User: What is the target, and where does the binder sit on it?

Reply: The target is a DUF5339 domain-containing protein from Morganellaceae, possibly just one domain of it. The site is largely helical, with hydrophobic side chains among polar and charged ones, and the binder is a nanobody. Every structure and outcome here is predicted, and none rests on measurement.

User: These are the sequences, each numbered sequentially rather than by an antibody scheme.

Target: MKRLLLAFCLTPVLAMAENAPLNISELANDYCEITGQTLSEAYSTNKTNSELTQATIAKLKSENVDLKQLETLESDLRQNLATAIDAIRSNKSNFANEADFQKSLNDSISACKLQTELLLNKS

Starting nanobody: QVQLAESGGGLVQPGGSLRLSCSASGGEFNFPLMGWYRQAPGKQRELVASIPSGFMQRTNYADSVKGRFTISRDNVEKRVYLEMNNLKPEDTAVYYCNAYKDGTHYWGQGTQVTVSS

Backbone model:
């Protein structure tokens, strides 16, 4: 499937919490920074997709980033990371240098945070 | 500075289809996130769908439109599209194109979609 099937993974949870989601910004930051670091390593290292993906899942767990709160299936995340890693490696020539890549990655991380907050902040 | 313009709105019967288009001009087309929002009379503007660029490729949809709407993006033509199928009266709203970069949102003027029998 070339189209992102992620749309179905992003269905919101009718949270039992009646308070404002105090950790939405922190959750979005942690998720997007951790997955973003994976993509940075895809560019700068020779680690395999499996190594990078497994380390990312382990890091998310160790930092208490709950994928259920992000309405993200672990299987979908693994697939999306693998696809993104392959895209970075296949398209290295699209970047003049590592600084150029990092600027694009930072833009993507910023968008990840906004998108994640928008999905979780359904008002 | 970039300018966004929506087109493709109109009147359609329930169950019908429309395709919205958003064109970008007057600047670089390097937005990491673009999307469609809508606002019905007396309601707050709400996200309908968003589409990132680059290698973090995830499209997102409001629950009320999943399975019926499809967002897509053409970076060569500098356009974003919203394919709307199986339209319902509750989809009636002004639809806005949005682009996001560096904490700034850029908005179009909006296009009216009316679903009525």
């Amino acid at each position: 499937m070339k189209r992102l099937l992620l749309a179905f993974c992003l269905t919101p949870v009718l949270a039992m919490a009646e308070n404002a989601p105090l950790n939405i910004s922190e959750l979005a930051n942690d998720y997007c920074e951790i997955t973003g670091q994976t993509l940075s390593e895809a560019y700068s290292t020779n680690k395999t997709n499996s190594e990078l993906t497994q380390a990312t899942i382990a890091k998310l767990k160790s930092e208490n980033v709950d994928l259920k709160q992000l309405e993200t299936l672990e299987s979908d995340l693994r697939q999306n990371l693998a696809t993104a890693i392959d895209a970075i490696r296949s398209n290295k020539s699209n970047f003049a240098n590592e600084a150029d890549f990092q600027k694009s990655l930072n833009d993507s991380i910023s968008a990840c945070k906004l998108q994640t907050e928008l999905l979780l902040n359904k008002s | 500075q970039v300018q966004l313009a929506e087109s493709g709105g109109g009147l359609v019967q329930p169950g019908g289809s429309l395709r919205l288009s958003c064109s970008a001009s007057g600047g670089e087309f390097n937005f990491p996130l673009m999307g469609w929002y809508r606002q019905a009379p007396g309601k707050q503007r709400e996200l309908v769908a968003s589409i990132p660029s680059g290698f973090m490729q995830r499209t997102n949809y409001a629950d009320s439109v999943k399975g019926r709407f499809t967002i897509s993006r053409d970076n060569v033509e500098k356009r974003v599209y919203l394919e709307m199928n199986n339209l319902k009266p509750e989809d009636t709203a002004v639809y806005y194109c949005n682009a996001y970069k560096d904490g700034t949102h850029y908005w179009g003027q909006g296009t009216q979609v009316t679903v009525s029998s």

How do they meet?

Reply: In the binder's CDR2 loop, Phe55 and Met56 rest on a hydrophobic patch that includes target Leu39, Ile88 and Ile109. CDR1 and CDR3 meet the helix running through target Asp107, Leu114 and Gln115, and framework Asp63 forms a salt bridge with target Lys122.

User: The first trial changes binder threonine 59 to glycine and tyrosine 100 to leucine. What happens?

Reply: The pair ranks lower than the start, which remains the running best. Thr59 in CDR2 has no stable target contact, while Tyr100 in CDR3 lies against target Leu114. The variant cannot be placed with confidence, and the two effects cannot be separated.

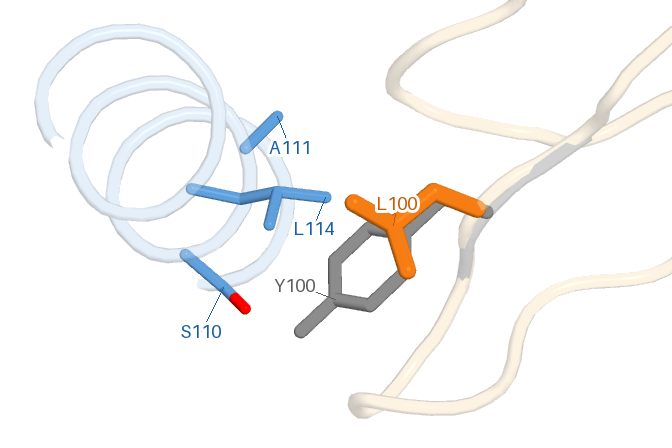
Tyrosine 100 to leucine, overlaid on the earlier pose near target Ser110, Ala111 and Leu114, with the old side chain gray, the new one orange and target residues blue. Here and below, any dashes link polar atoms that lie close in one sampled model; only those that persist from model to model count as bonds in the text.

User: What about glutamine 57 to arginine, in CDR2?

Reply: This mutation is predicted to boost binding and enters the running best. Gln57 has no lasting contact, whereas Arg57 lies against target Tyr31, Cys112 and Gln115 and hydrogen-bonds to the Leu70 backbone, probably thanks to its longer reach. Elsewhere, binder Lys66 gains a salt bridge with target Glu71, and binder Phe55 leaves target Leu105.

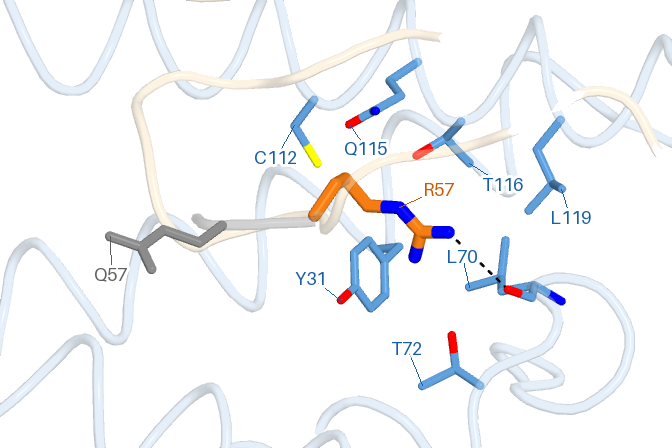
Glutamine 57 to arginine, with the old binder overlaid on the new pose near target Tyr31, Leu70, Cys112 and Gln115.

User: And its CDR2 neighbor, arginine 58 to methionine?

Reply: That is computed to be strongly unfavorable and is dropped. Met58 keeps the backbone hydrogen bond to target Gln115 but, being uncharged, loses arginine's salt bridge with target Asp76. Binder Lys66 also parts from target Glu71. The lost charge pairs are a plausible cause.

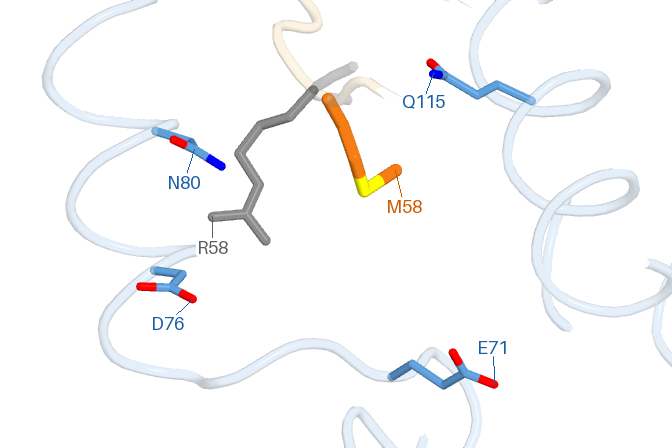
Arginine 58 to methionine, with target Glu71, Asp76, Asn80 and Gln115.

User: Suppose a trial combines arginine 58 to lysine with tyrosine 100 to leucine.

Reply: The combination is expected to reduce affinity, so neither is kept. Lys58 retains the charge but trades the bridge to target Asp76 for a hydrogen bond to Asn80. Leu100 still touches target Leu114 but loses tyrosine's contacts with Ser110 and Ala111. Among other shifts, binder Asp63 separates from target Lys122. Either mutation could be responsible.

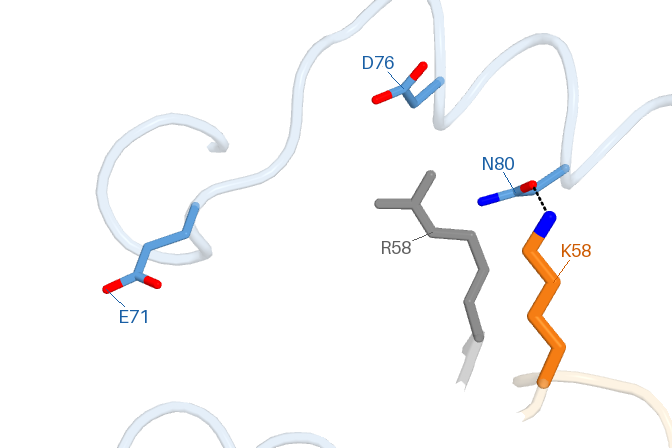
Arginine 58 to lysine, with target Glu71, Asp76 and Asn80.

User: How does isoleucine 51 to threonine fare together with tyrosine 100 to leucine?

Reply: It ranks far lower, leaving the running best unchanged. Ile51 in CDR2 only grazes target Gln115, while Tyr100 engages target Ser110, Ala111 and Leu114. No reliable pose emerges, and because Leu100 has not appeared alone, its share of the loss is unclear.

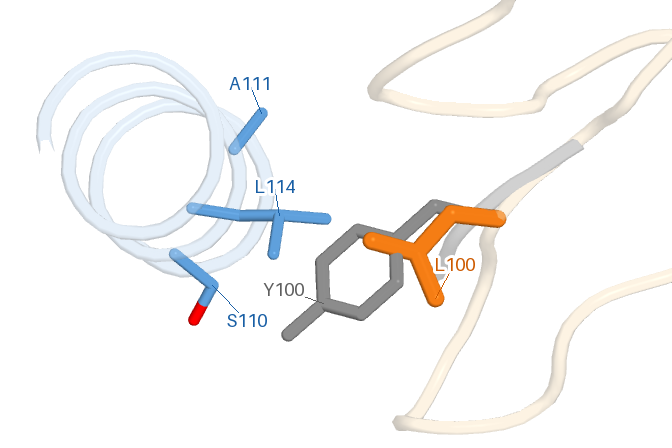
Tyrosine 100 to leucine, with target Ser110, Ala111 and Leu114.

User: What does leucine 33 to aspartate do, in CDR1?

Reply: It is predicted to diminish binding sharply and is set aside. Leu33 nestles against target Leu114 and Gln115, and the variant has no dependable pose. Burying a carboxylate beside a leucine would probably cost both hydration and hydrophobic contact.

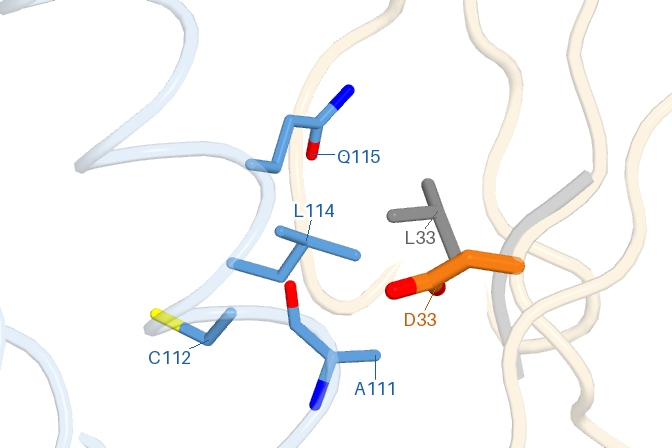
Leucine 33 to aspartate, overlaid on the earlier pose near target Ala111, Cys112, Leu114 and Gln115.

User: And tyrosine 100 to phenylalanine?

Reply: The mutation is predicted to be neutral, so tyrosine stays. Phe100 gives up the hydrogen bond to target Ser110 but lies against Ser110, Ala111 and Leu114, and binder Arg57 gains a hydrogen bond to target Thr72. The hydroxyl appears dispensable.

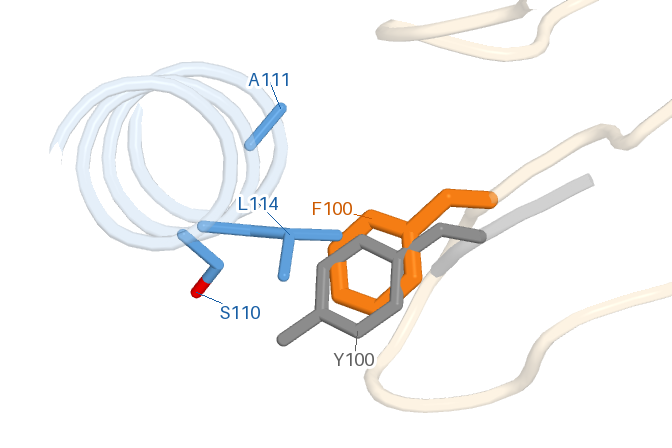
Tyrosine 100 to phenylalanine, with target Ser110, Ala111 and Leu114.

User: What about tyrosine 100 to asparagine?

Reply: Asparagine is expected to reduce affinity greatly and is not adopted. The variant's placement is uncertain. Given the phenylalanine result, a small polar amide probably cannot replace the ring that covers target Ala111 and Leu114, even though it can form hydrogen bonds.

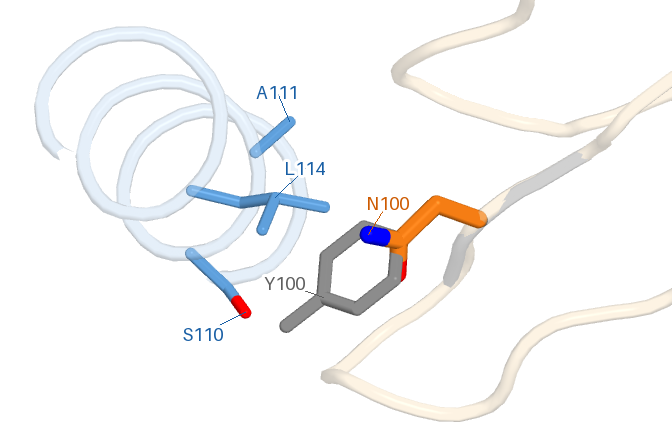
Tyrosine 100 to asparagine, overlaid on the earlier pose near target Ser110, Ala111 and Leu114.

User: How does leucine 33 to proline compare?

Reply: It ranks far below the running best, so Leu33 remains. No trustworthy pose shows what becomes of the contacts with target Leu114 and Gln115. Proline, like aspartate, lacks leucine's projecting hydrophobic branch, which may explain both results, and it could also distort the backbone.

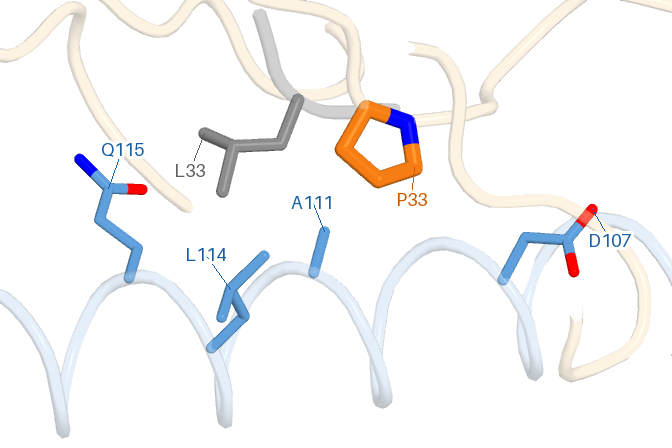
Leucine 33 to proline, with target Asp107, Ala111, Leu114 and Gln115.

User: Another trial pairs arginine 57 to threonine with lysine 101 to arginine, in CDR3. What is the outcome?

Reply: Together they are predicted to be beneficial, and both join the running best. Thr57 still touches target Cys112 and Gln115 but loses Tyr31 and Leu70. Lys101 forms a salt bridge with target Asp107 but also sits near the like charge of target Lys103, whereas Arg101 merely brushes Asp107. Binder Asn60 and Lys66 lose contacts too. Relief of repulsion might help, but the contacts do not really explain the gain, and neither mutation can be credited alone.

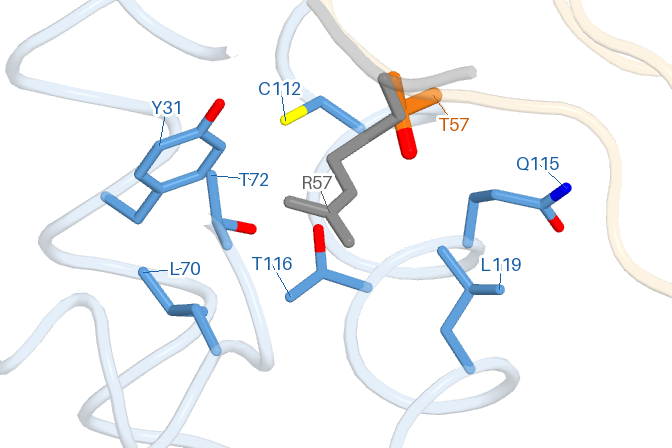
Arginine 57 to threonine, with target Tyr31, Leu70, Cys112 and Gln115.

User: What happens with proline 52 to leucine, in CDR2?

Reply: Leucine is expected to enhance affinity and is carried forward. Pro52 hardly reaches target Gln115, while Leu52 settles against target Ala111 and Cys112. Binder Phe55 also gains contact with target Phe95, Phe101 and Ser104, though binder Thr57 leaves target Gln115. A larger hydrophobic side chain likely fills the space above the small alanine and cysteine.

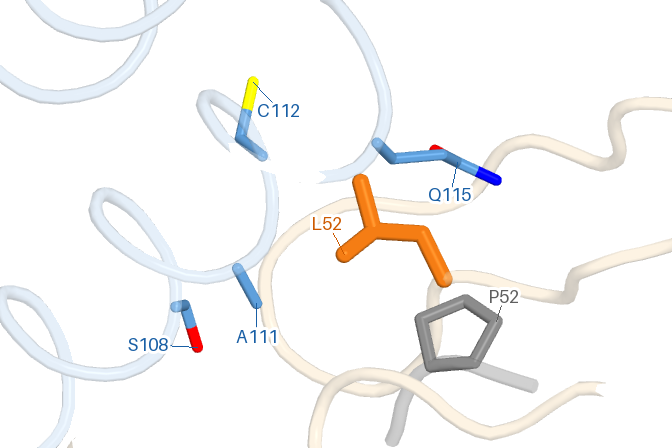
Proline 52 to leucine, with target Ser108, Ala111, Cys112 and Gln115.

User: And tyrosine 100 to arginine?

Reply: The prediction is strongly deleterious, and tyrosine is retained. Arg100 reaches target Leu114 but loses Ser110 and Ala111, while binder Met56 shifts from target Leu39 toward Ser108. Length alone seems insufficient, since a flexible, charged chain covers this surface less well than a ring.

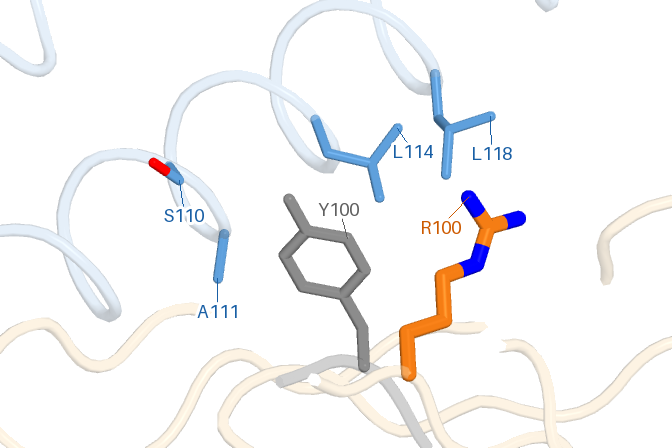
Tyrosine 100 to arginine, with target Ser110, Ala111, Leu114 and Leu118.

User: What about threonine 104 to valine, in CDR3?

Reply: It ranks about level with the running best and is not taken up. Neither side chain makes a persistent target contact, which probably explains why exchanging a hydroxyl for a methyl matters so little.

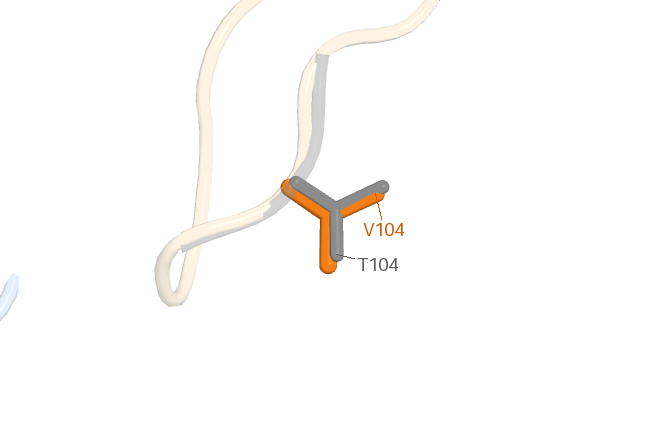
Threonine 104 to valine, with no target residue close enough to be drawn.

User: How does leucine 52 to phenylalanine do?

Reply: It is computed to be neutral, so Leu52 stays. Phe52 keeps target Ala111 and Cys112 and adds Ser108. Meanwhile, binder Phe55 exchanges target Ile88, Phe95 and Phe101 for Leu39, Ile109 and Cys112. The ring apparently fits, but it rearranges the hydrophobic contacts without a net gain.

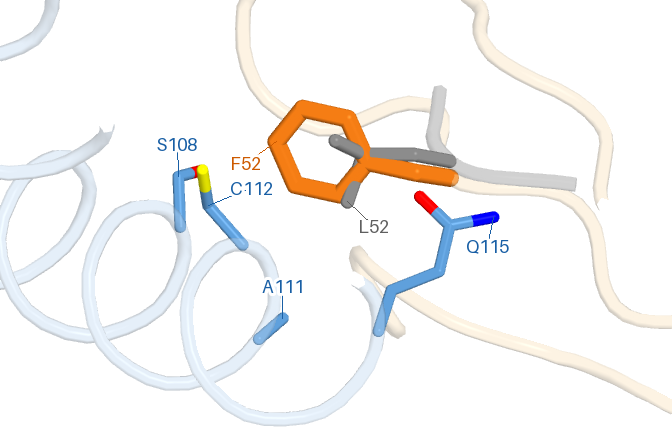
Leucine 52 to phenylalanine, with target Ser108, Ala111, Cys112 and Gln115.

User: And threonine 57 to glutamine?

Reply: Restoring the original residue leaves predicted binding essentially unchanged, and Thr57 is kept. Both side chains only skim target Asn80, so position 57 seems to contribute little in this pose.

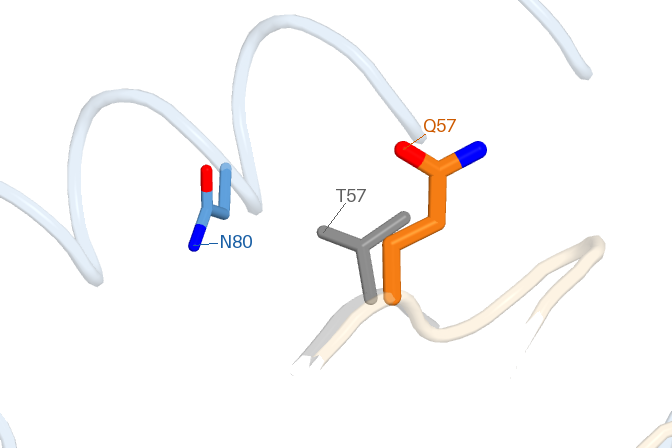
Threonine 57 to glutamine, with target Asn80.

User: What comes of leucine 52 to valine plus arginine 58 to tyrosine?

Reply: This variant ranks much lower and is discarded. In the running best, Leu52 covers target Ala111 and Cys112, and Arg58 now hydrogen-bonds to target Gln115, Thr116 and the Cys112 backbone. Valine has less reach and tyrosine lacks arginine's array of donors, so either could matter, but there is no credible pose to inspect.

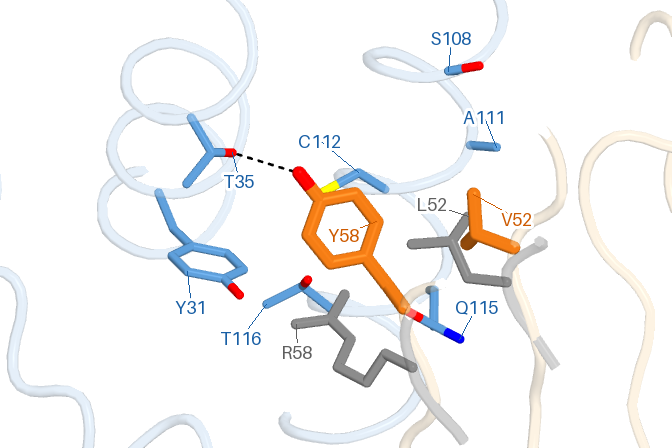
Arginine 58 to tyrosine and leucine 52 to valine, with target Ala111, Cys112, Gln115 and Thr116.

User: And threonine 57 to lysine with arginine 58 to histidine?

Reply: The pair is computed to be unfavorable, and the running best stands. Lys57, like threonine, scarcely meets target Asn80. His58 keeps its backbone hydrogen bond and packing with target Gln115, which binder Leu52 now also touches, but loses arginine's other hydrogen bonds. That points toward the shorter histidine, though this trial does not isolate it.

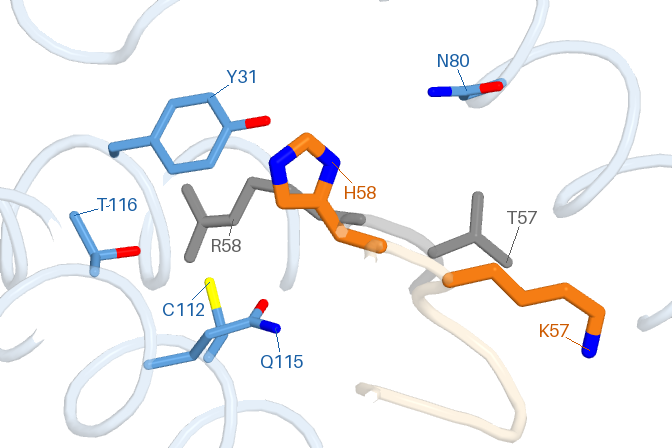
Arginine 58 to histidine and threonine 57 to lysine, with target Asn80, Cys112, Gln115 and Thr116.

User: What about leucine 52 to serine?

Reply: Serine is predicted to diminish binding, so leucine remains. Ser52 loses target Ala111 and Cys112 and only grazes Gln115, much as proline does. Binder Met56 also moves from target Ile109 and Cys112 to Asn80 and Leu81. This supports the inference that position 52 needs hydrophobic bulk.

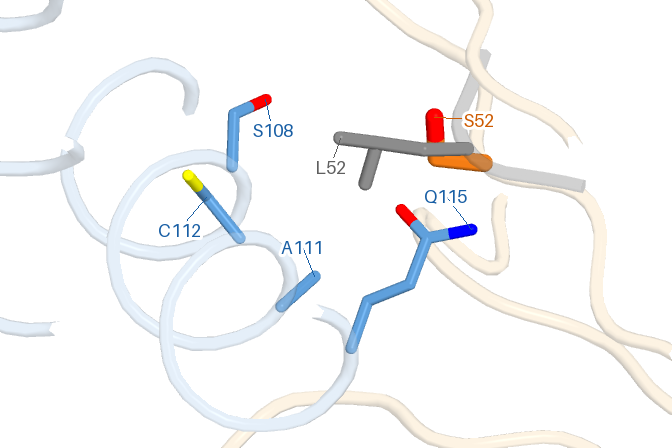
Leucine 52 to serine, with target Ser108, Ala111, Cys112 and Gln115.

User: Which design is best overall?

Reply: The one carrying proline 52 to leucine, glutamine 57 to threonine and lysine 101 to arginine. It ranks far higher than the start, and its interface is predicted with confidence.

Its sequence is: QVQLAESGGGLVQPGGSLRLSCSASGGEFNFPLMGWYRQAPGKQRELVASILSGFMTRTNYADSVKGRFTISRDNVEKRVYLEMNNLKPEDTAVYYCNAYRDGTHYWGQGTQVTVSS

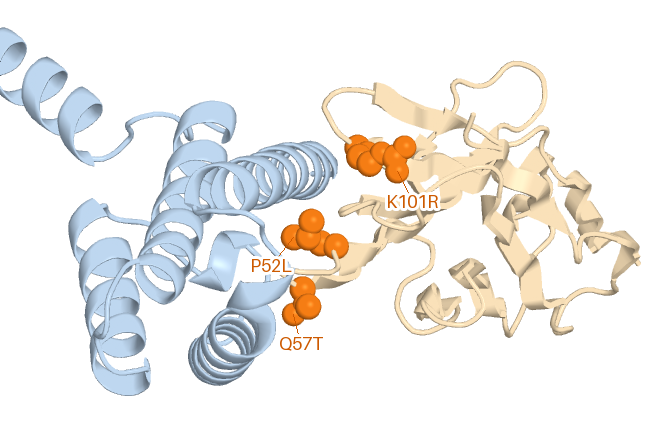
The whole final complex, with the target pale blue, the binder pale orange and side chains that differ from the start shown as orange spheres.

User: So what does this target want from a binder?

Reply: The predictions favor hydrophobic cover along the helix bearing target Ala111, Cys112 and Leu114. That means leucine at binder position 33, leucine or phenylalanine at 52, and tyrosine or phenylalanine at 100. They also favor arginine at binder position 58, which in the best design hydrogen-bonds to target Cys112, Gln115 and Thr116. Every variant replacing it ranks lower, although only methionine is tested alone.

Binder Phe55 and Met56 occupy the neighboring hydrophobic patch, while framework Asp63 and Lys66 pair with target Lys122 and Glu71. None of these is mutated, so their importance is inferred from contacts. Binder positions 57 and 104 look tolerant of modest changes in the best design.

The predictions argue against aspartate or proline at binder position 33, serine or proline at 52, asparagine or arginine at 100, and giving up Arg58.